# Mutating a minibinder against a YbaK domain protein

The starting design was a helical minibinder of 74 residues, set against a YbaK/aminoacyl-tRNA synthetase-associated domain-containing protein from Bacillota.

Target sequence: MNIDFKRIEHPAVYTIEEMKALDFPAHSTVAKNLFLRNGNGKEHYLLVVEEDQNIDLKEVKTMIASSRLSFASEERLEKYLGLAKGAVSPFGLLNDKQNDVTVYVDSHLKDANVIGLHPNDNTATVFITFEQLLQFIKETKHEIHQLNFA

Starting design: MRHLTDDELIDRFGELATDLISYYREEGENGRRVKRTAREMRRLLREAERRGISLNYFLEMYEEFRPYESILYQ

The two are predicted to dock like this:
């Protein structure tokens, strides 16, 4: 019997109805994802942050000790995370087989039991537990780094 | 800008877009740094046009900047 060497089950996501049926705790939040690069374009970062968090990239630059920080192009998004235009999500880490992307997670997300994701403009919110998100990132062989916003 | 490759020009737009969004948050639409950055972005776009690269291509590359597009027309 052959074992499939790449059958990482993607994390369970929940619809609103499934969340209600599972009686998830009240502490949920919505996250957004930013894909960034440093000044020379050799380093890339995926930030998973609370949607309402005001992000000042000058502050983030200091927190992660990067050189100049800027948005990465959609071309870089496809190259490093294999994601289509406008679809930044942690699920693209499955495509980063060389671990070129460093992952940062907003410390506020630790307080939530369930995290809502808005992967693009035309999708409904999908939900994943914080534990499932962390487990997924670890299973893709990415270390989890923390961002502590004031 | 004539010396930049197409890839470097695309990346440079992203740097300017990042700056413009930051200055917009600090100073508002009519801020001095917003206007200065927009002028530099328009200069970049003239060079891109000579190469056959449209503004819409940059907007597709940097969706984060789309809400600020109108500043480039001022």

All structures and binding outcomes described here were computed, and none was measured in an experiment.

The binder's first helix presented Asp11, Glu15 and Asp19 to a basic patch formed by target Arg37, Arg68 and Arg76. Farther along that helix, Arg25 hydrogen-bonded to the backbone of target Ile55, and Glu26 paired with target Lys58. Binder Thr18, Ile21, Tyr62 and Glu64 gathered around target Phe71, while binder Met61 lay against target Ser73, Glu74 and Glu75. Each mutant was built from, and compared with, the working design, meaning the best one up to that point.

## p.Asn30Tyr

The mutation p.Asn30Tyr was predicted to be neutral. Neither the asparagine nor the larger tyrosine made steady contact with the target from this binder loop, and the starting design was retained.

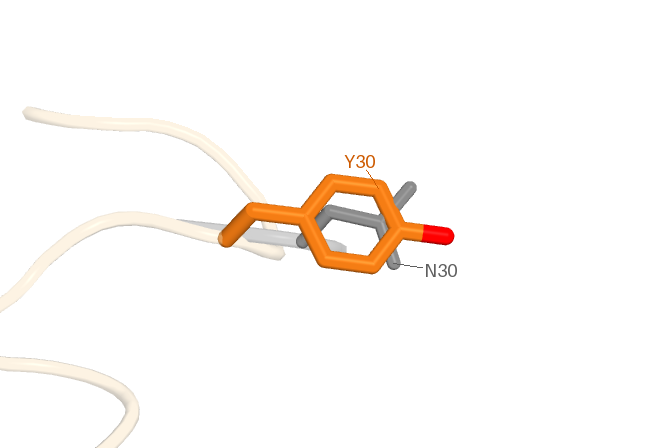
The site of p.Asn30Tyr, with no target residue near enough to draw; close-ups show the old side chain in gray, the new one in orange and target residues in blue. In every panel, a dashed line is a polar contact in that particular model; the discussion ignores those that don't recur across predictions.

## p.Asp7Pro + p.Met61Gln

The mutant p.Asp7Pro + p.Met61Gln ranked higher and became the working design. In helix 1, binder Asp7 had placed a negative charge near target Glu75, whereas proline made no steady contact. In helix 3, Gln61 preserved methionine's packing and its main-chain hydrogen bond with target Glu74, and its amide added hydrogen bonds to the backbone of target Glu74 and Glu75. Relief of repulsion, the new bonds or both could have accounted for the gain.

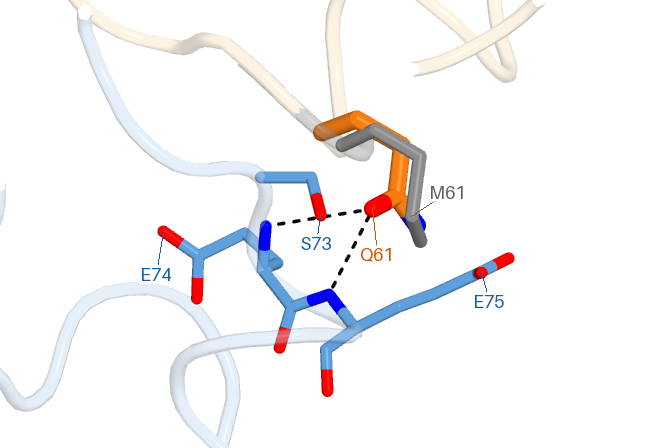
Binder p.Met61Gln beside target Ser73, Glu74 and Glu75.

## p.Gln61Leu + p.Glu64Met

With p.Gln61Leu + p.Glu64Met, the modelled interaction became much weaker. Leucine still touched target Ser73 and Glu74 but made none of glutamine's hydrogen bonds, and binder Tyr57 lost its bond to target Glu75. In helix 4, Met64 rested on target Phe71 as glutamate had. New contacts from binder Arg25 to target Asn54 and Asp56 did not compensate. The lost polar network was a plausible cause, although the mutations were not separated.

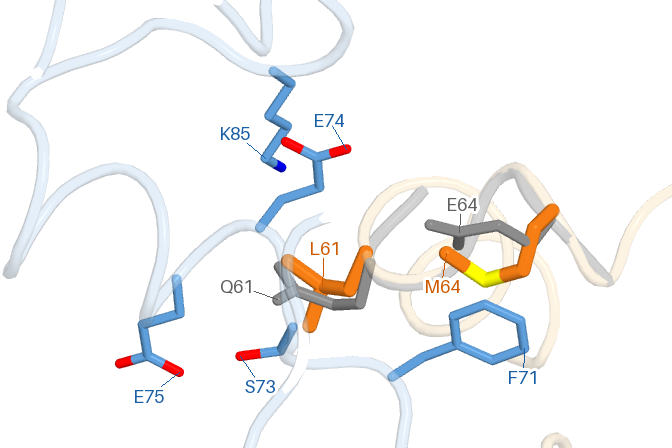
Binder p.Gln61Leu + p.Glu64Met with target Phe71, Ser73, Glu74, Glu75 and Lys85.

## p.Asp11Ser + p.Glu60Tyr

The combination p.Asp11Ser + p.Glu60Tyr came out far behind in the prediction. Binder Asp11 had packed against target Arg37, hydrogen-bonded to it through the main chain and formed a salt bridge with target Arg76. Binder Glu60, in helix 3, had paired with target Lys85. Both replacements removed a negative charge, and the mutant could not be placed reliably on the target, so either might have been responsible.

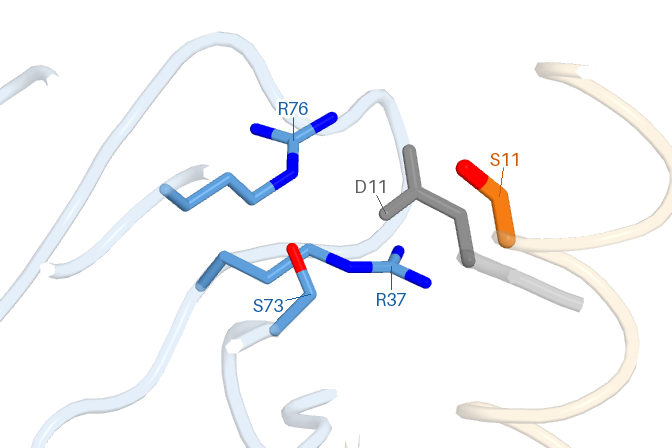
Binder p.Asp11Ser near target Arg37, Ser73 and Arg76.

## p.Ala17Leu

The mutation p.Ala17Leu was predicted to be deleterious. Alanine had made no steady target contact from helix 1, while leucine reached target Phe71. Binder Thr18 and Arg25 also gained packing against target Leu57 and Asp56, respectively. These contacts did not explain the decline, and they showed that extra packing need not improve a design.

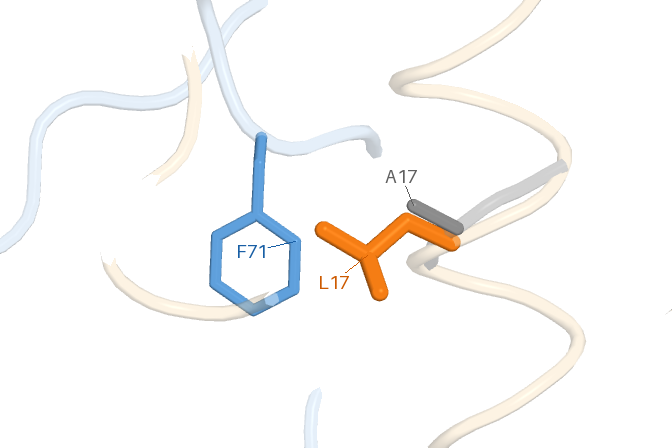
Binder p.Ala17Leu next to target Phe71.

## p.Ile10Thr + p.Glu26Arg

The mutant p.Ile10Thr + p.Glu26Arg was expected to be a much weaker binder. Binder Ile10 had only grazed target Ser73 and Glu75, and threonine grazed just the serine. Reversing the charge at position 26 exchanged a salt bridge with target Lys58 for one with target Asp56, and the binder shifted on the target. Arginine may have suited the neighborhood of that lysine poorly, but its effect was not isolated.

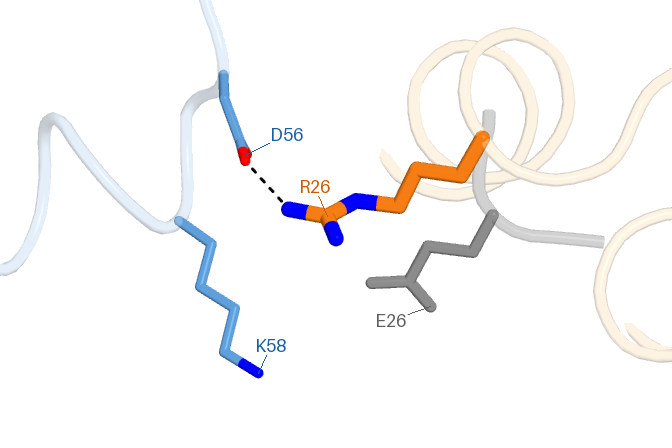
Binder p.Glu26Arg with target Asp56 and Lys58.

## p.Arg25His

On its own, p.Arg25His ranked far lower. Binder Arg25 had hydrogen-bonded to the backbone of target Ile55, and with histidine no dependable binding arrangement emerged. The shorter, mostly uncharged side chain probably could not replace arginine's long reach to that backbone.

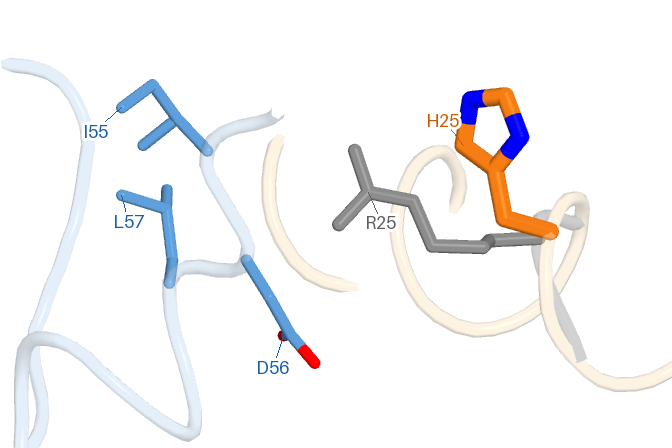
Binder p.Arg25His, overlaid on the earlier design's pose, near target Ile55, Asp56 and Leu57.

## p.Asn30Asp + p.Tyr68Phe

The prediction placed p.Asn30Asp + p.Tyr68Phe behind the working design. One mutation added a negative charge to a binder loop, and the other removed a hydroxyl from helix 4. Neither position touched the target steadily before or after, so the contacts offered no explanation.

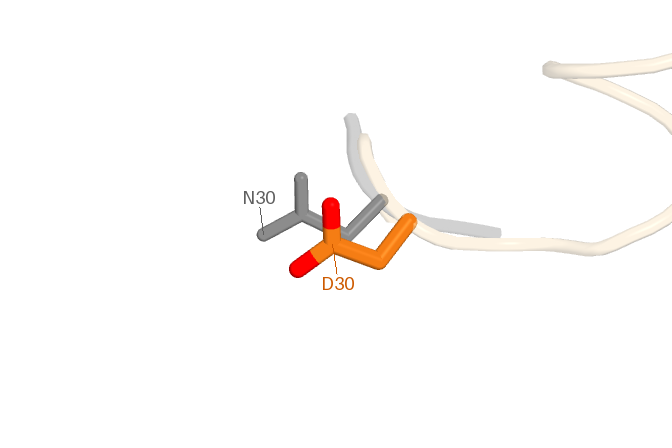
The site of binder p.Asn30Asp, with no target residue close enough to show.

## p.Tyr73Asn

The mutation p.Tyr73Asn left the predicted interaction essentially unchanged. Near the binder's C terminus, neither the aromatic ring nor the smaller amide engaged the target consistently. The working design kept its tyrosine.

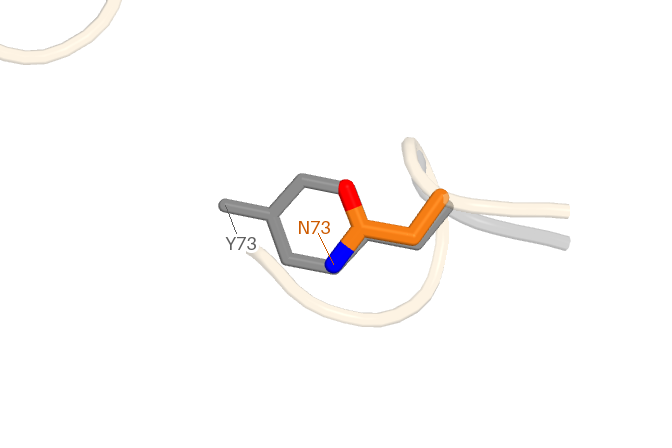
The site of binder p.Tyr73Asn, with no target residue within drawing range.

## p.Gln61Met + p.Tyr62Leu

The pair p.Gln61Met + p.Tyr62Leu was predicted to be strongly deleterious. It removed the binder amide that had bonded to the backbone of target Glu74 and Glu75, along with the loop tyrosine that had covered target Phe71, Ala72 and Ser73. The model found no convincing placement. Because the starting design had docked with Met61, suspicion fell on the loss of the broad aromatic ring, though this was never tested alone.

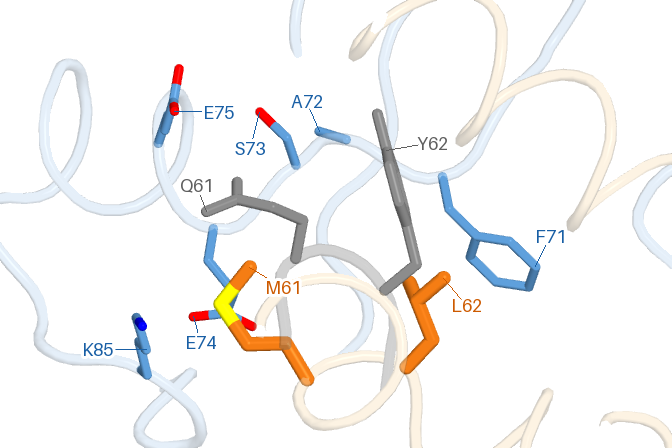
Binder p.Gln61Met + p.Tyr62Leu, overlaid on the earlier design's pose, with target Phe71, Ala72, Ser73, Glu74, Glu75 and Lys85.

## p.Asp11Leu

The modelled interaction weakened sharply with p.Asp11Leu. Binder Asp11 had sat against target Arg37 and paired with target Arg76, and the mutant had no well-defined pose. Leucine is branched like aspartate but nonpolar, which suggested that shape without charge was insufficient between these arginines.

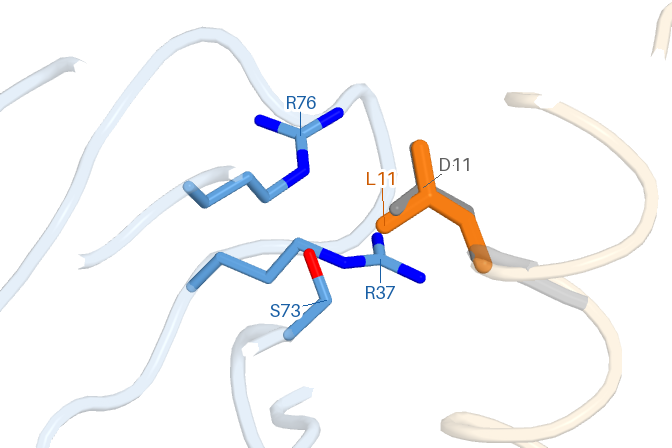
Binder p.Asp11Leu, overlaid on the earlier design's pose, near target Arg37, Ser73 and Arg76.

## p.Gly14Ser + p.Asp19Pro

The mutant p.Gly14Ser + p.Asp19Pro ranked much lower. Binder Gly14 had lain close enough for its backbone to hydrogen-bond to target Ser70, and binder Asp19 had formed a salt bridge with target Arg68. The mutant's position on the target was uncertain. Serine may have crowded the close approach, or proline, which lacks a backbone NH, may have distorted helix 1 while also removing the charge.

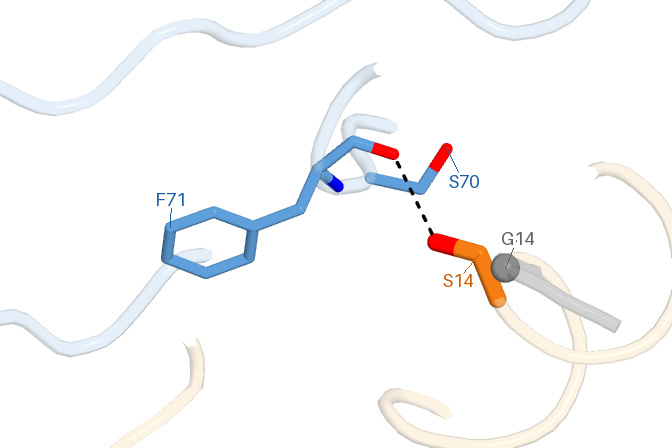
Binder p.Gly14Ser beside target Ser70 and Phe71.

## p.Glu60Lys

The mutation p.Glu60Lys was predicted to be strongly beneficial and was carried into the working design. Binder Glu60 had paired with target Lys85, whereas lysine paired with target Glu74. Target Lys85 found new partners, forming a salt bridge with binder Glu64 and a hydrogen bond with the backbone of binder Gln61. The charge reversal thus appeared to satisfy both the acidic and the basic target residue at once.

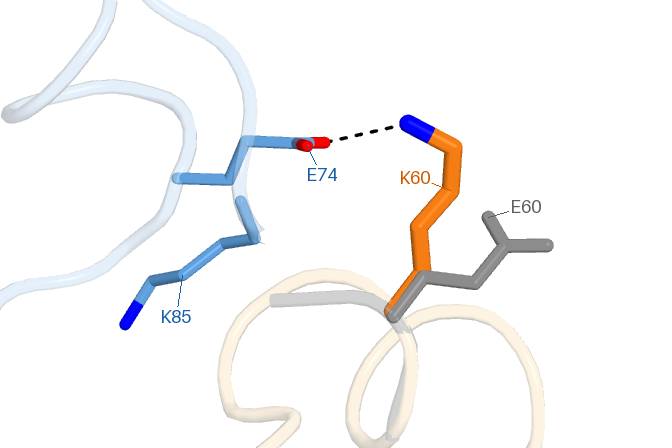
Binder p.Glu60Lys with target Glu74 and Lys85.

## p.Asp11Gly

With p.Asp11Gly, the design was expected to bind far more weakly. Binder Asp11 had formed salt bridges with target Arg37 and Arg76, and without its side chain the complex could not be modelled confidently. Glycine can also destabilize a helix, but the feature it shared with serine and leucine here was the missing carboxylate, which made lost charge the simplest explanation.

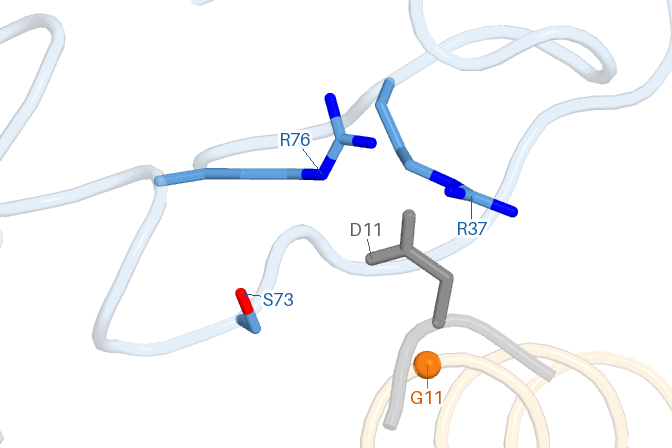
Binder p.Asp11Gly near target Arg37, Ser73 and Arg76.

## p.Gly14Thr + p.Arg33Trp

The combination p.Gly14Thr + p.Arg33Trp fell far behind in the prediction. Binder Gly14 had lightly brushed target Ser70 and Phe71, while binder Arg33, in helix 2, had held a positive charge near target Lys58. Despite removing that like-charge pairing, the mutant lacked a credible pose. Threonine may have crowded position 14, as was suspected for serine, but the bulky tryptophan could also have been responsible.

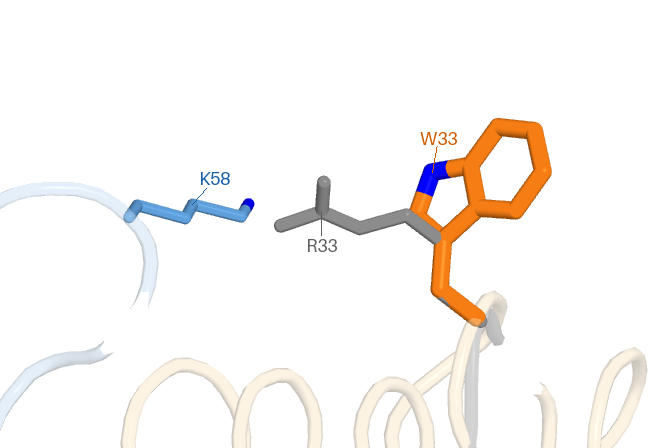
Binder p.Arg33Trp, overlaid on the earlier design's pose, near target Lys58.

## p.Gln61Met + p.Glu64Tyr

The mutant p.Gln61Met + p.Glu64Tyr ranked far below the working design. Methionine kept the packing and the main-chain bond to target Glu74, but lost glutamine's additional bonds to target Glu74, Glu75 and Lys85. Tyr64 stayed on target Phe71 and bonded to the backbone of target Asn33, yet gave up the salt bridge with target Lys85. Binder Glu63 also lost contact with that lysine. Dismantling this polar network probably outweighed the new bond, though the share of each mutation was unknown.

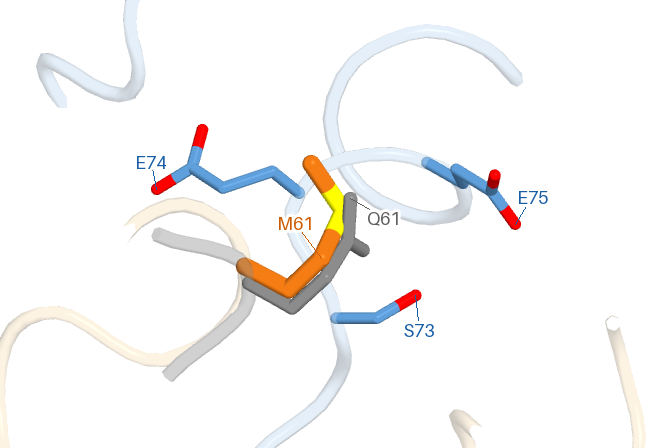
Binder p.Gln61Met beside target Ser73, Glu74 and Glu75.

## p.Ile10Lys + p.Glu64Asn

The pair p.Ile10Lys + p.Glu64Asn was expected to give a weaker binder. Where isoleucine had made only glancing contact, Lys10 formed salt bridges with target Glu74 and Glu75. Asn64 left target Phe71 and Lys85 for target Lys32. The binder shifted, gaining contacts through its Ala17, Arg25 and Tyr57, while its Glu15 lost target Arg68 and its Thr18 no longer packed on target Phe71. The new contacts seemingly did not repay those displaced.

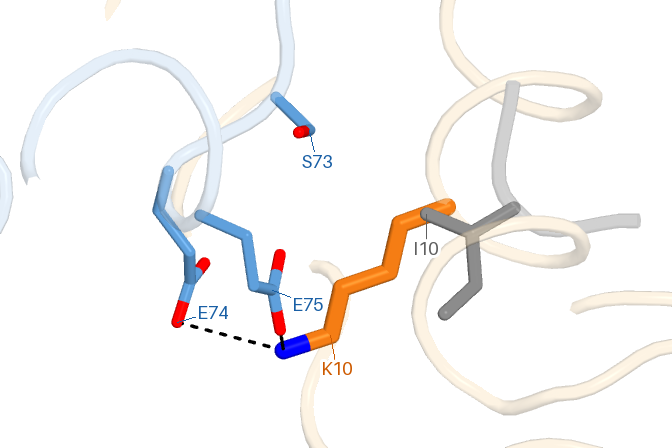
Binder p.Ile10Lys with target Ser73, Glu74 and Glu75.

## The final design

The best design carried p.Asp7Pro + p.Glu60Lys + p.Met61Gln. It ranked far above the starting design, and its interface was predicted with confidence.

Final sequence: MRHLTDPELIDRFGELATDLISYYREEGENGRRVKRTAREMRRLLREAERRGISLNYFLKQYEEFRPYESILYQ

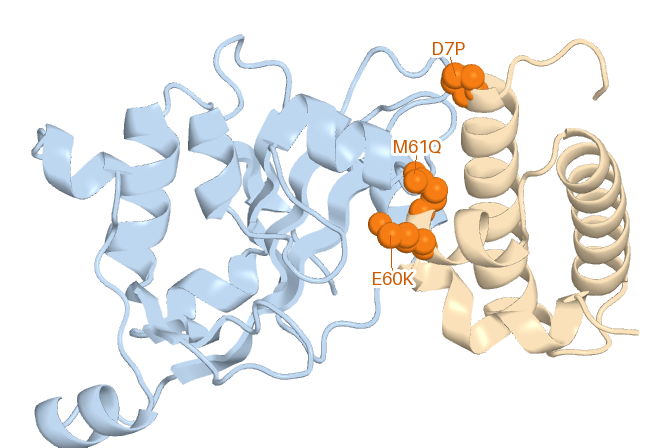
The whole final complex, with the target in pale blue, the binder in pale orange and the side chains that differ from the start as orange spheres.

## What this target wants from a binder

The predictions favored an acidic face on binder helix 1, with Asp11, Glu15 and Asp19 meeting target Arg37, Arg68 and Arg76. The evidence was clearest for Asp11. They also favored the long hydrogen-bond donor Arg25 at the backbone of target Ile55. Glycine at binder position 14 and an acid at position 26 appeared preferable, although both were changed only in combination.

Around target Phe71, the preferred model used binder Thr18, the aromatic Tyr62 and Glu64. Beside them, the predictions favored complementary polar groups: binder Lys60 for target Glu74, the amide of binder Gln61 for the backbone of target Glu74 and Glu75, and binder Glu64 for target Lys85.

The changes to avoid, on this computed evidence, were removing the charge at binder position 11, shortening Arg25, enlarging Ala17 to leucine and trading the polar network at positions 61 and 64 for hydrophobic side chains. New salt bridges brought no predicted benefit in mutants whose pose shifted.